Side-chain replacements in a minibinder against ThiS

The target was the sulfur carrier protein ThiS from an Akkermansiaceae bacterium.

Target sequence: MISASKISLIAKTARFPNNSLSGGNYFMKIHLNGNPHELEKPIHLADLLENIGFGGKPVVVELNEEAVFPRDYSKVIVEEGARVEVVTLAAGG

Starting binder: MEKEVLEILLEIVKQAKKDGNFDEIYEKAEYLAEKYPDNELVREVFNFFEVAKEQKKSNKPRVIRKQINKYEKFFKEKLKQ

Here is the predicted structure of the unmutated complex.
Amino acid sequence: MISASKISLIAKTARFPNNSLSGGNYFMKIHLNGNPHELEKPIHLADLLENIGFGGKPVVVELNEEAVFPRDYSKVIVEEGARVEVVTLAAGG
Amino acid sequence: MEKEVLEILLEIVKQAKKDGNFDEIYEKAEYLAEKYPDNELVREVFNFFEVAKEQKKSNKPRVIRKQINKYEKFFKEKLKQ
């Protein structure tokens, strides 16, 4: 009778769903400055920058190996698998 | 005014591409921003060079170079119109 190993496997699978089972679907993933970042849906680059604390700040952005002008931040979409690099001023100023 | 601004901006980014020393370029961009305070493109480029001037602290110099190249292409195309 080897039910203990099945229980351990079930506990691992039960854990792999996120905390939000009722939310239902999948999160999309992007890379932000080399780190994974999760989004519920595609968003404009401007909204991403605002969400991570750089709204209205001087930054330089590359999306999927392409430079993006600040005037275009509200026009381009960050989607599943995007790679975003953000260059900012130093915190001290 | 727009054409004059674009020509000066193109000169600035060409120098940045060739030279890589942003101190002199930052001074020119700052002068242009003072002269044309309501020009959004001038402010956008000034803000870019404000970030690029910190390149010794930047961990992504390739991102800065790509933006310079994109501005150069953009100003050249606008001047053809």
């Amino acid at each position: 009778m080897i039910s203990a190993s099945k229980i351990s496997l079930i506990a691992k699978t039960a854990r792999f769903p996120n905390n939000s089972l009722s939310g239902g679907n999948y999160f999309m993933k992007i890379h932000l400055n080399g780190n994974p970042h999760e989004l519920e849906k595609p968003i404009h680059l401007a909204d991403l920058l605002e969400n991570i604390g750089f709204g209205g700040k001087p930054v330089v952005v590359e999306l999927n190996e392409e430079a993006v002008f600040p005037r275009d931040y509200s026009k381009v979409i960050v989607e599943e698998g995007a790679r975003v690099e953000v260059v900012t001023l130093a915190a001290g100023g | 005014m727009e054409k004059e601004v674009l020509e000066i901006l193109l000169e600035i980014v060409k120098q940045a591409k060739k030279d890589g020393n942003f101190d002199e370029i930052y001074e020119k961009a700052e002068y242009l921003a003072e002269k044309y305070p309501d020009n959004e493109l001038v402010r956008e480029v000034f803000n870019f060079f404000e970030v690029a001037k910190e390149q010794k602290k930047s961990n992504k110099p390739r991102v800065i170079r790509k933006q310079i190249n994109k501005y150069e292409k953009f100003f050249k195309e606008k001047l053809k119109q």

All structures and binding effects described here came from computation, not from measurement.

Trial 1. The N47D variant's predicted binding paralleled that of the reference, meaning the best design so far, here the starting binder. N47, in the binder's third helix, lay against the target's P58, and aspartate did likewise. The two side chains are similar in shape, and the added charge seemed to matter little. The replacement was not kept.

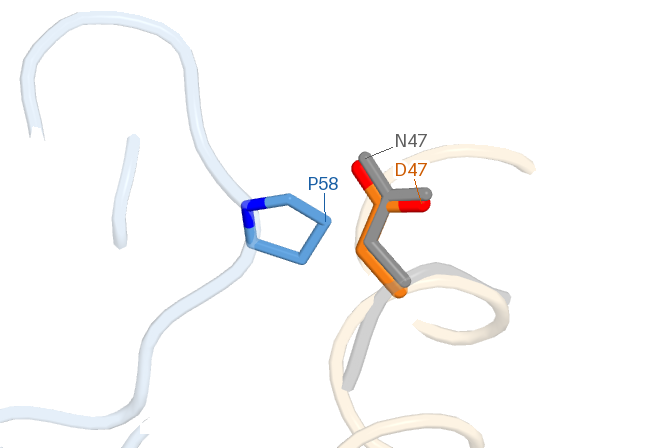
N47D beside target P58, with the old side chain gray, the new one orange and target residues blue, as in all the close-ups. The close-ups each come from a single predicted structure, whose polar contacts are dashed; a bond that most other predictions lack is treated as absent in the text.

Trial 2. In the calculations, K57E appeared neutral for binding. This loop lysine only grazed the target's A90, and glutamate found no lasting partner. Charge reversal was probably tolerated because the position lay at the fringe of the interface. The reference stood.

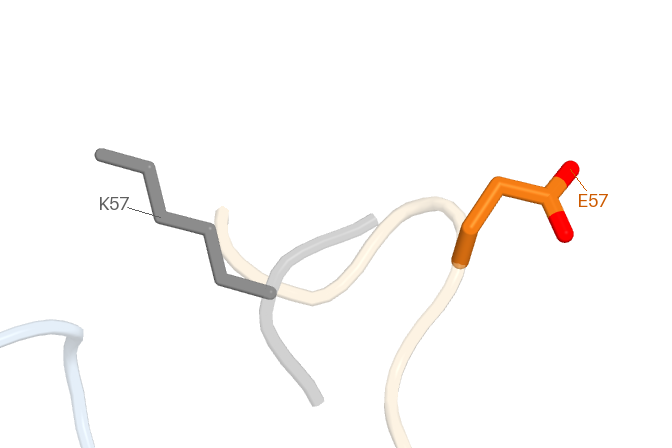
K57E, with the old binder laid onto the new pose and no target residue near enough to draw.

Trial 3. E44L+I64L greatly impaired predicted binding and was discarded. In the third helix, L44 retained the glutamate's contact with the target's P70 but could not form its salt bridge to the target's R71. In the fourth helix, L64 still met the target's V60 and also reached V87. The lost charge pair or the altered branching at 64 could have been responsible, but the trial did not separate them.

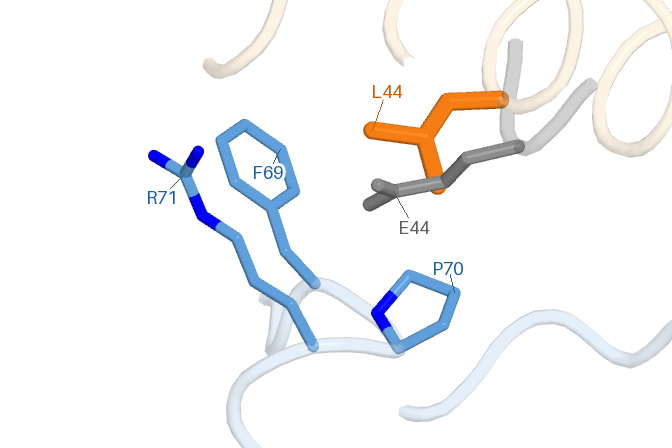
E44L with target F69, P70 and R71.

Trial 4. The Q67K variant fell far short of the reference in predicted binding. Q67, in the fourth helix, rested against the target's V60 and A67 and hydrogen-bonded to the backbone of its V68. Lysine preserved these interactions and added the target's F69, so lost contacts at this position did not explain the result. Placing a charge among nonpolar groups may have been costly. Glutamine stayed.

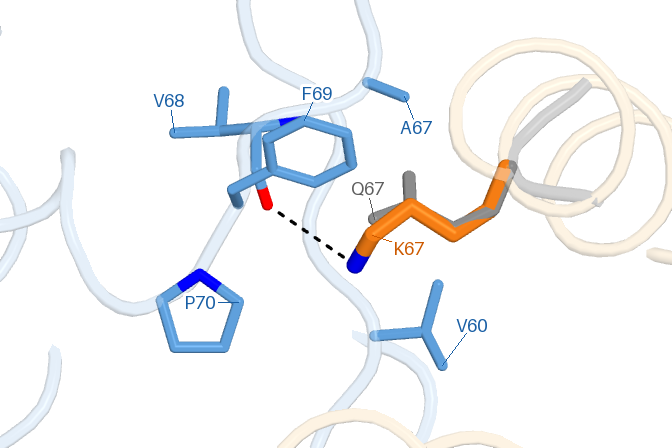
Q67K with target V60, A67, V68, F69 and P70, the old binder laid onto the new pose.

Trial 5. As modelled, K70Y appeared to compromise binding severely and was dropped. Lysine and tyrosine at this fourth-helix position both lay against the target's A67 and F69, leaving no change of partners to account for the loss. A slender, flexible chain may have fitted this surface better than a rigid ring.

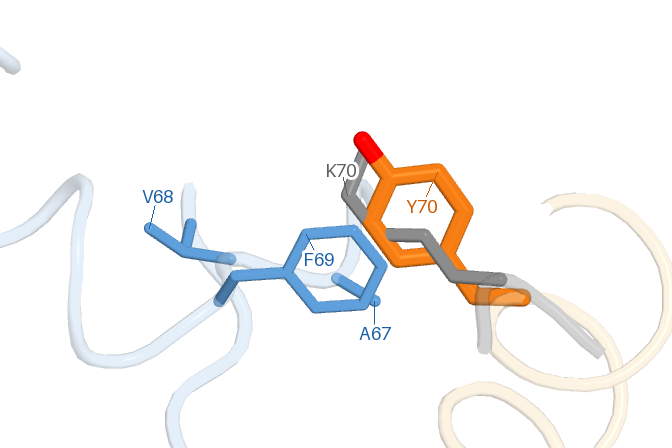
K70Y with target A67, V68 and F69.

Trial 6. F48L+K70F sharply weakened predicted binding and was set aside. F48, in the third helix, had sat firmly against the target's V60, which the smaller leucine only brushed. F70 kept the lysine's partners, target A67 and F69, while the binder's E50 and V51 lost touch with the target's L89. The outcome agreed with a ring being unwelcome at 70, although poorer filling at 48 could also have contributed.

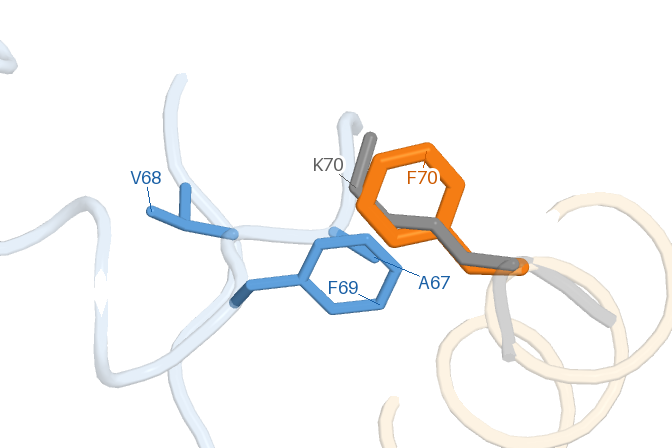
K70F with target A67, V68 and F69.

Trial 7. The F48N variant underperformed the reference in predicted binding. Asparagine touched the target's P70 instead of V60, and the binder's I64 also shifted from the target's V60 to V87. A small polar group presumably could not cover the nonpolar V60 as the phenyl ring had. Phenylalanine was retained.

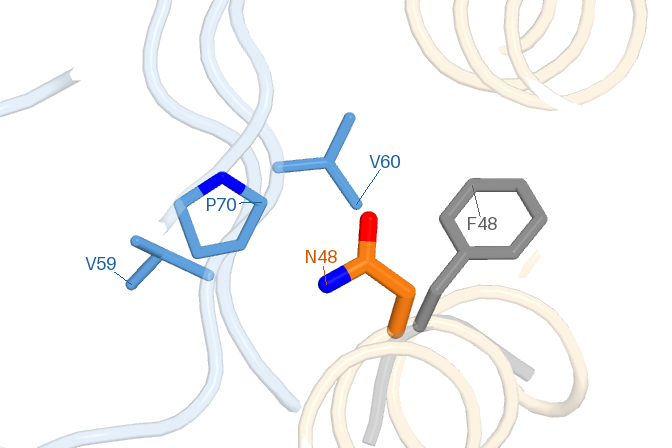
F48N with target V59, V60 and P70.

Trial 8. By prediction, Q67I+Y71V appeared highly damaging to binding and was not adopted. The variant could not be placed reliably on the target, so its contacts were unknown. The replacements removed the glutamine's hydrogen bond to the target's V68 backbone and the tyrosine ring that had met the target's F69. Both also put β-branched residues, which are less favorable in helices, into the fourth helix. Neither could be blamed individually.

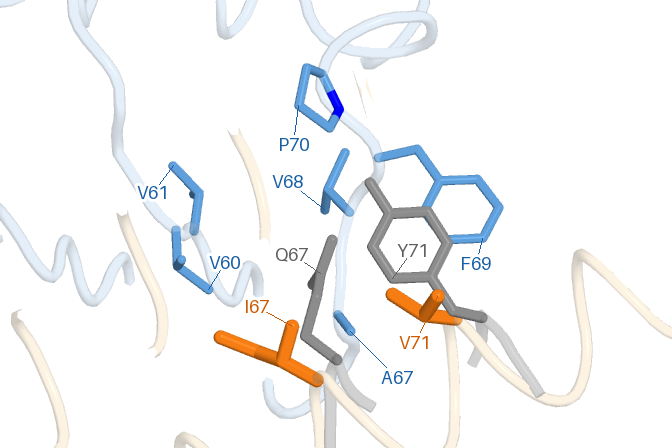
Q67I+Y71V laid onto the earlier design's pose, with target V60, V61, A67, V68, F69 and P70.

Trial 9. Y71R lowered predicted binding by a wide margin, and tyrosine stayed. Arginine still reached the target's F69, but the binder's Q67 lost its hydrogen bond to the target's V68 backbone. A flexible cation was probably a poor substitute for one aromatic ring resting against another.

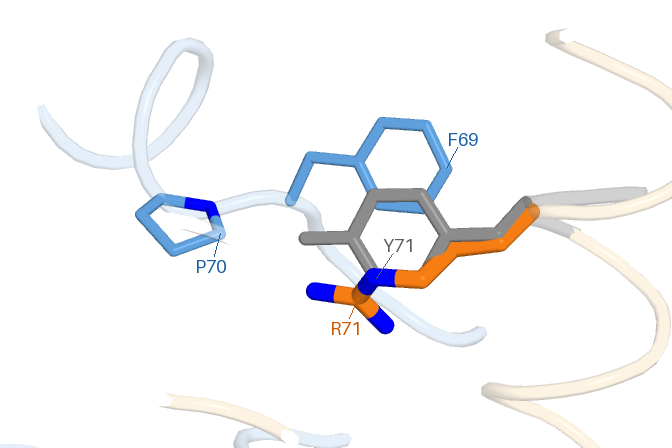
Y71R with target F69 and P70.

Trial 10. The V51F variant trailed the reference in predicted binding and was discarded. From the third helix, V51 nestled among the target's P58, V59, V60, V87 and L89. Phenylalanine kept these and added T88, but the binder's N47 parted from the target's P58, and its E50 from the target's L89. The larger side chain may have propped the helix away from a site that valine already filled.

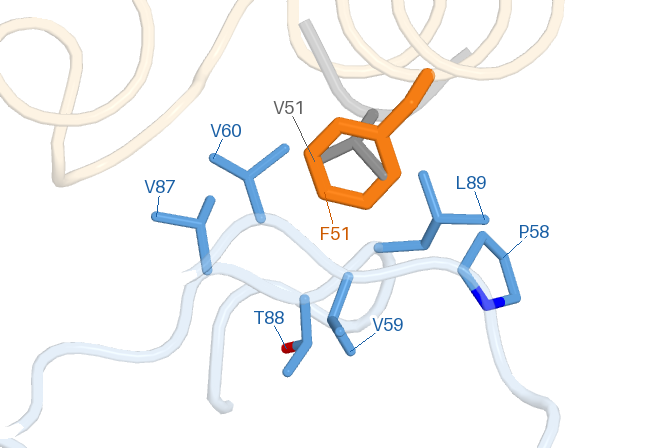
V51F with target P58, V59, V60, V87, T88 and L89.

Trial 11. In the calculations, E54A appeared to boost binding, and the variant became the reference. The third-helix glutamate had made only glancing contact with the target's L89, whereas alanine settled against it. Glutamate had also reached L89 in some earlier variants without overall benefit, so contact alone was an unlikely explanation. Removing a charge beside the leucine, together with alanine's preference for helices, may have mattered more.

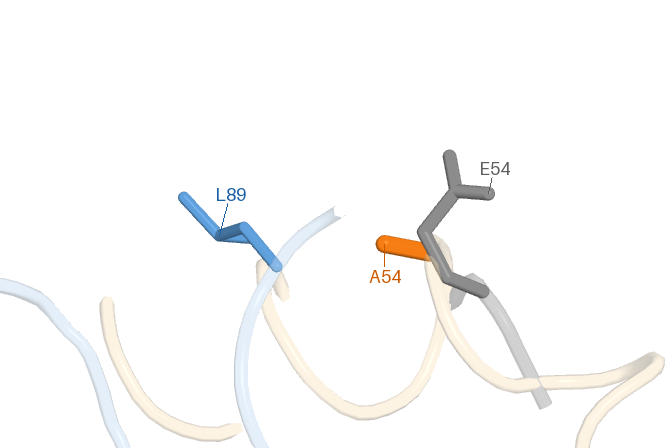
E54A with target L89.

Trial 12. I64V+F74M impaired predicted binding and was not kept. Valine, one carbon shorter than isoleucine, lost the target's V60 and only skimmed V87. Farther along the fourth helix, methionine maintained the phenylalanine's contact with the target's F69. The contacts pointed toward underfilling at 64, but loss of the ring at 74 could not be excluded.

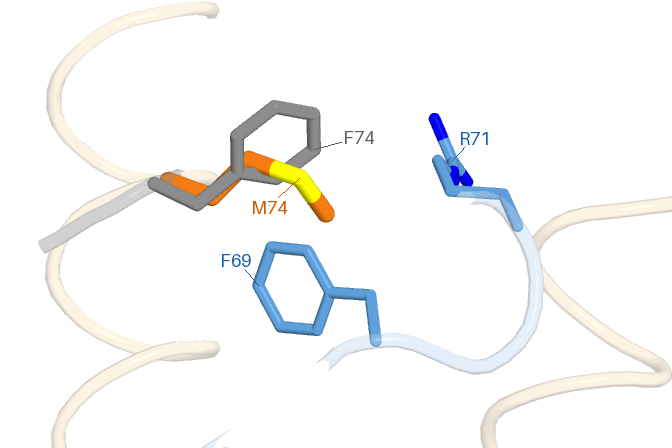
F74M with target F69 and R71.

Trial 13. The P61L+Q67A variant outperformed the reference in predicted binding and took its place, with E54A still present. Neither proline nor leucine at 61 held a steady contact with the target. Alanine at 67 gave up the hydrogen bond to the target's V68 backbone and only lightly touched its V60 and A67, so new contacts did not explain the gain. Both residues favor helices and may have steadied the fourth helix, or a small side chain at 67 may have eased the fit. Their contributions were not separated, but the hydrogen bond was evidently dispensable in this combination.

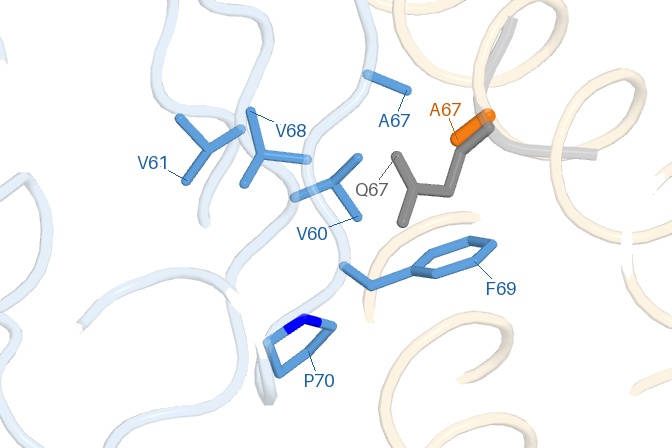
Q67A with target V60, V61, A67, V68, F69 and P70.

Trial 14. As modelled, K60M+I64L appeared to compromise binding and was dropped. In the fourth helix, methionine preserved the lysine's contact with the target's V87 but lost its salt bridge to the target's E85. Leucine met the target's V60, as isoleucine had. This was another setback involving I64L, again confounded by the loss of a charge pair.

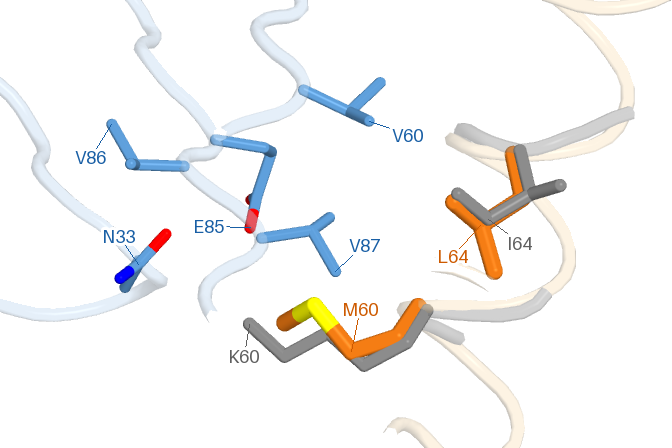
K60M+I64L with target N33, V60, E85, V86 and V87.

Trial 15. F46Y did not move predicted binding, and the reference remained. Neither ring at this third-helix position engaged the target consistently, so the added hydroxyl probably had little there to gain or disturb.

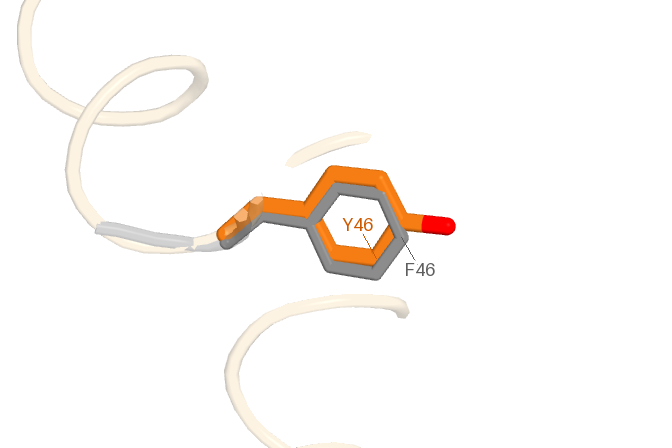
F46Y, with no target residue near enough to draw.

Trial 16. The F48Y variant's predicted binding fell far below that of the reference, and it was discarded. No dependable bound arrangement emerged to show what became of the contact with the target's V60. The hydroxyl that was harmless at 46 may here have lacked room or a hydrogen-bonding partner. With the asparagine result, this suggested that position 48 needed a wholly nonpolar side chain of closely matched size.

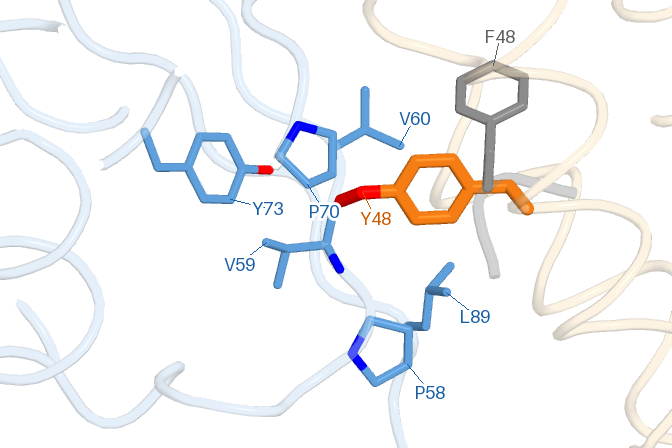
F48Y with target P58, V59, V60, P70, Y73 and L89.

Trial 17. By prediction, K60Y appeared neutral for binding and was not adopted. Tyrosine lay against the target's V87 without the salt bridge to E85, while the binder's Q55 gained a hydrogen bond to the target's A90 backbone. The charge pair thus seemed replaceable, which cast more suspicion on I64L in trial 14, although tyrosine might have compensated in ways methionine could not.

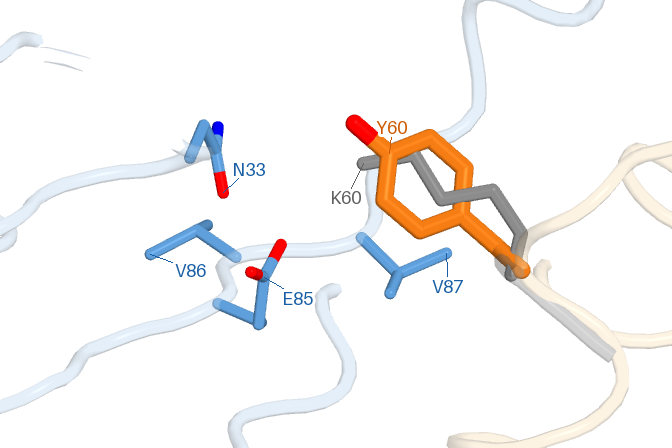
K60Y with target N33, E85, V86 and V87.

Trial 18. E50L left predicted binding about the same, and glutamate stayed. This third-helix residue had leaned on the target's L89, and leucine extended the contact to P58. The extra nonpolar contact brought no clear benefit, perhaps because the position remained partly exposed to water.

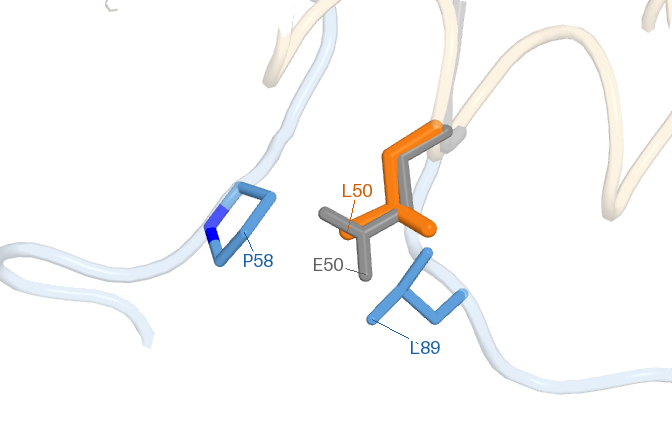
E50L with target P58 and L89.

Trial 19. The R62H variant matched the reference in predicted binding and was not kept. The binder's fourth-helix R62 had formed salt bridges with the target's E62 and E65, whereas histidine had no stable partner. Exposed charge pairs often contribute little because water competes for them, and the binder's K66, which paired with the same glutamates, may have sufficed.

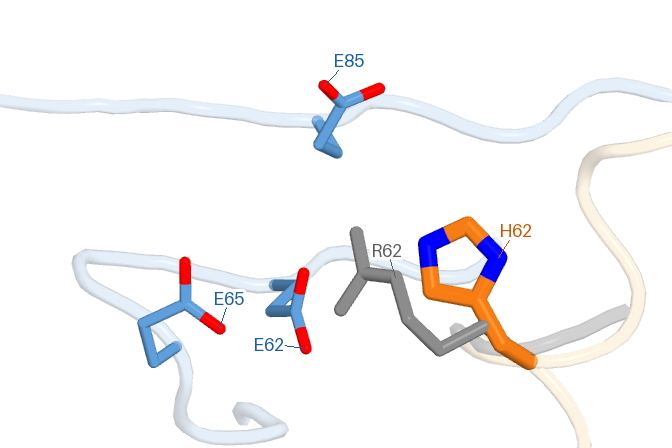
R62H with target E62, E65 and E85.

The best design was that of trial 13, which carried E54A+P61L+Q67A. It had a confidently modelled interface and was predicted to bind better than the starting binder.

Final binder: MEKEVLEILLEIVKQAKKDGNFDEIYEKAEYLAEKYPDNELVREVFNFFEVAKAQKKSNKLRVIRKAINKYEKFFKEKLKQ

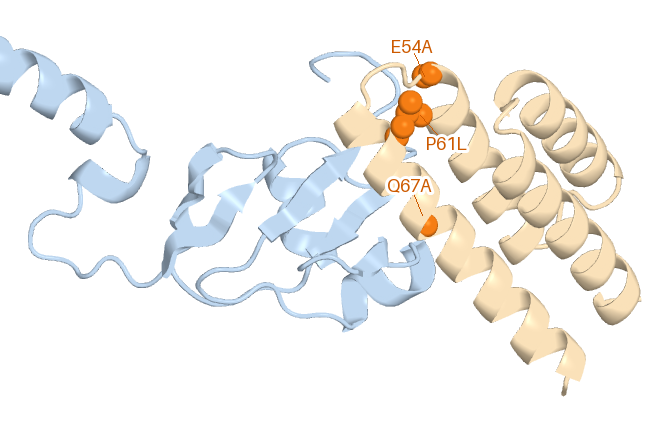
The final complex, with the target pale blue, the binder pale orange and the side chains that differ from the start as orange spheres.

The predictions favored a close nonpolar fit over the target's V60 and V87 and the neighboring loop residues P58, V59 and L89. On the binder, this meant phenylalanine at 48, compact valine at 51 and probably isoleucine at 64, although 64 was never changed alone. At the target's A67 and F69, they favored a flexible lysine at binder position 70 and an aromatic ring at 71, with the binder's F74 alongside. Alanine was preferred to glutamate at 54, and leucine at 61 with alanine at 67 was favored as a pair.

The binder's salt bridges from K60 and R62 could each be given up without a clear predicted cost. Its K66 paired with the target's acidic E62 and E65 but was never tested, and the role of its E44 remained unresolved. The changes to avoid, on these predictions, were polar groups at 48, extra bulk at 51, a positive charge at 67 or 71, and an aromatic ring at 70. Additional contacts did not by themselves make a better design, and the modelled gains came with smaller side chains at the interface and residues well suited to helices.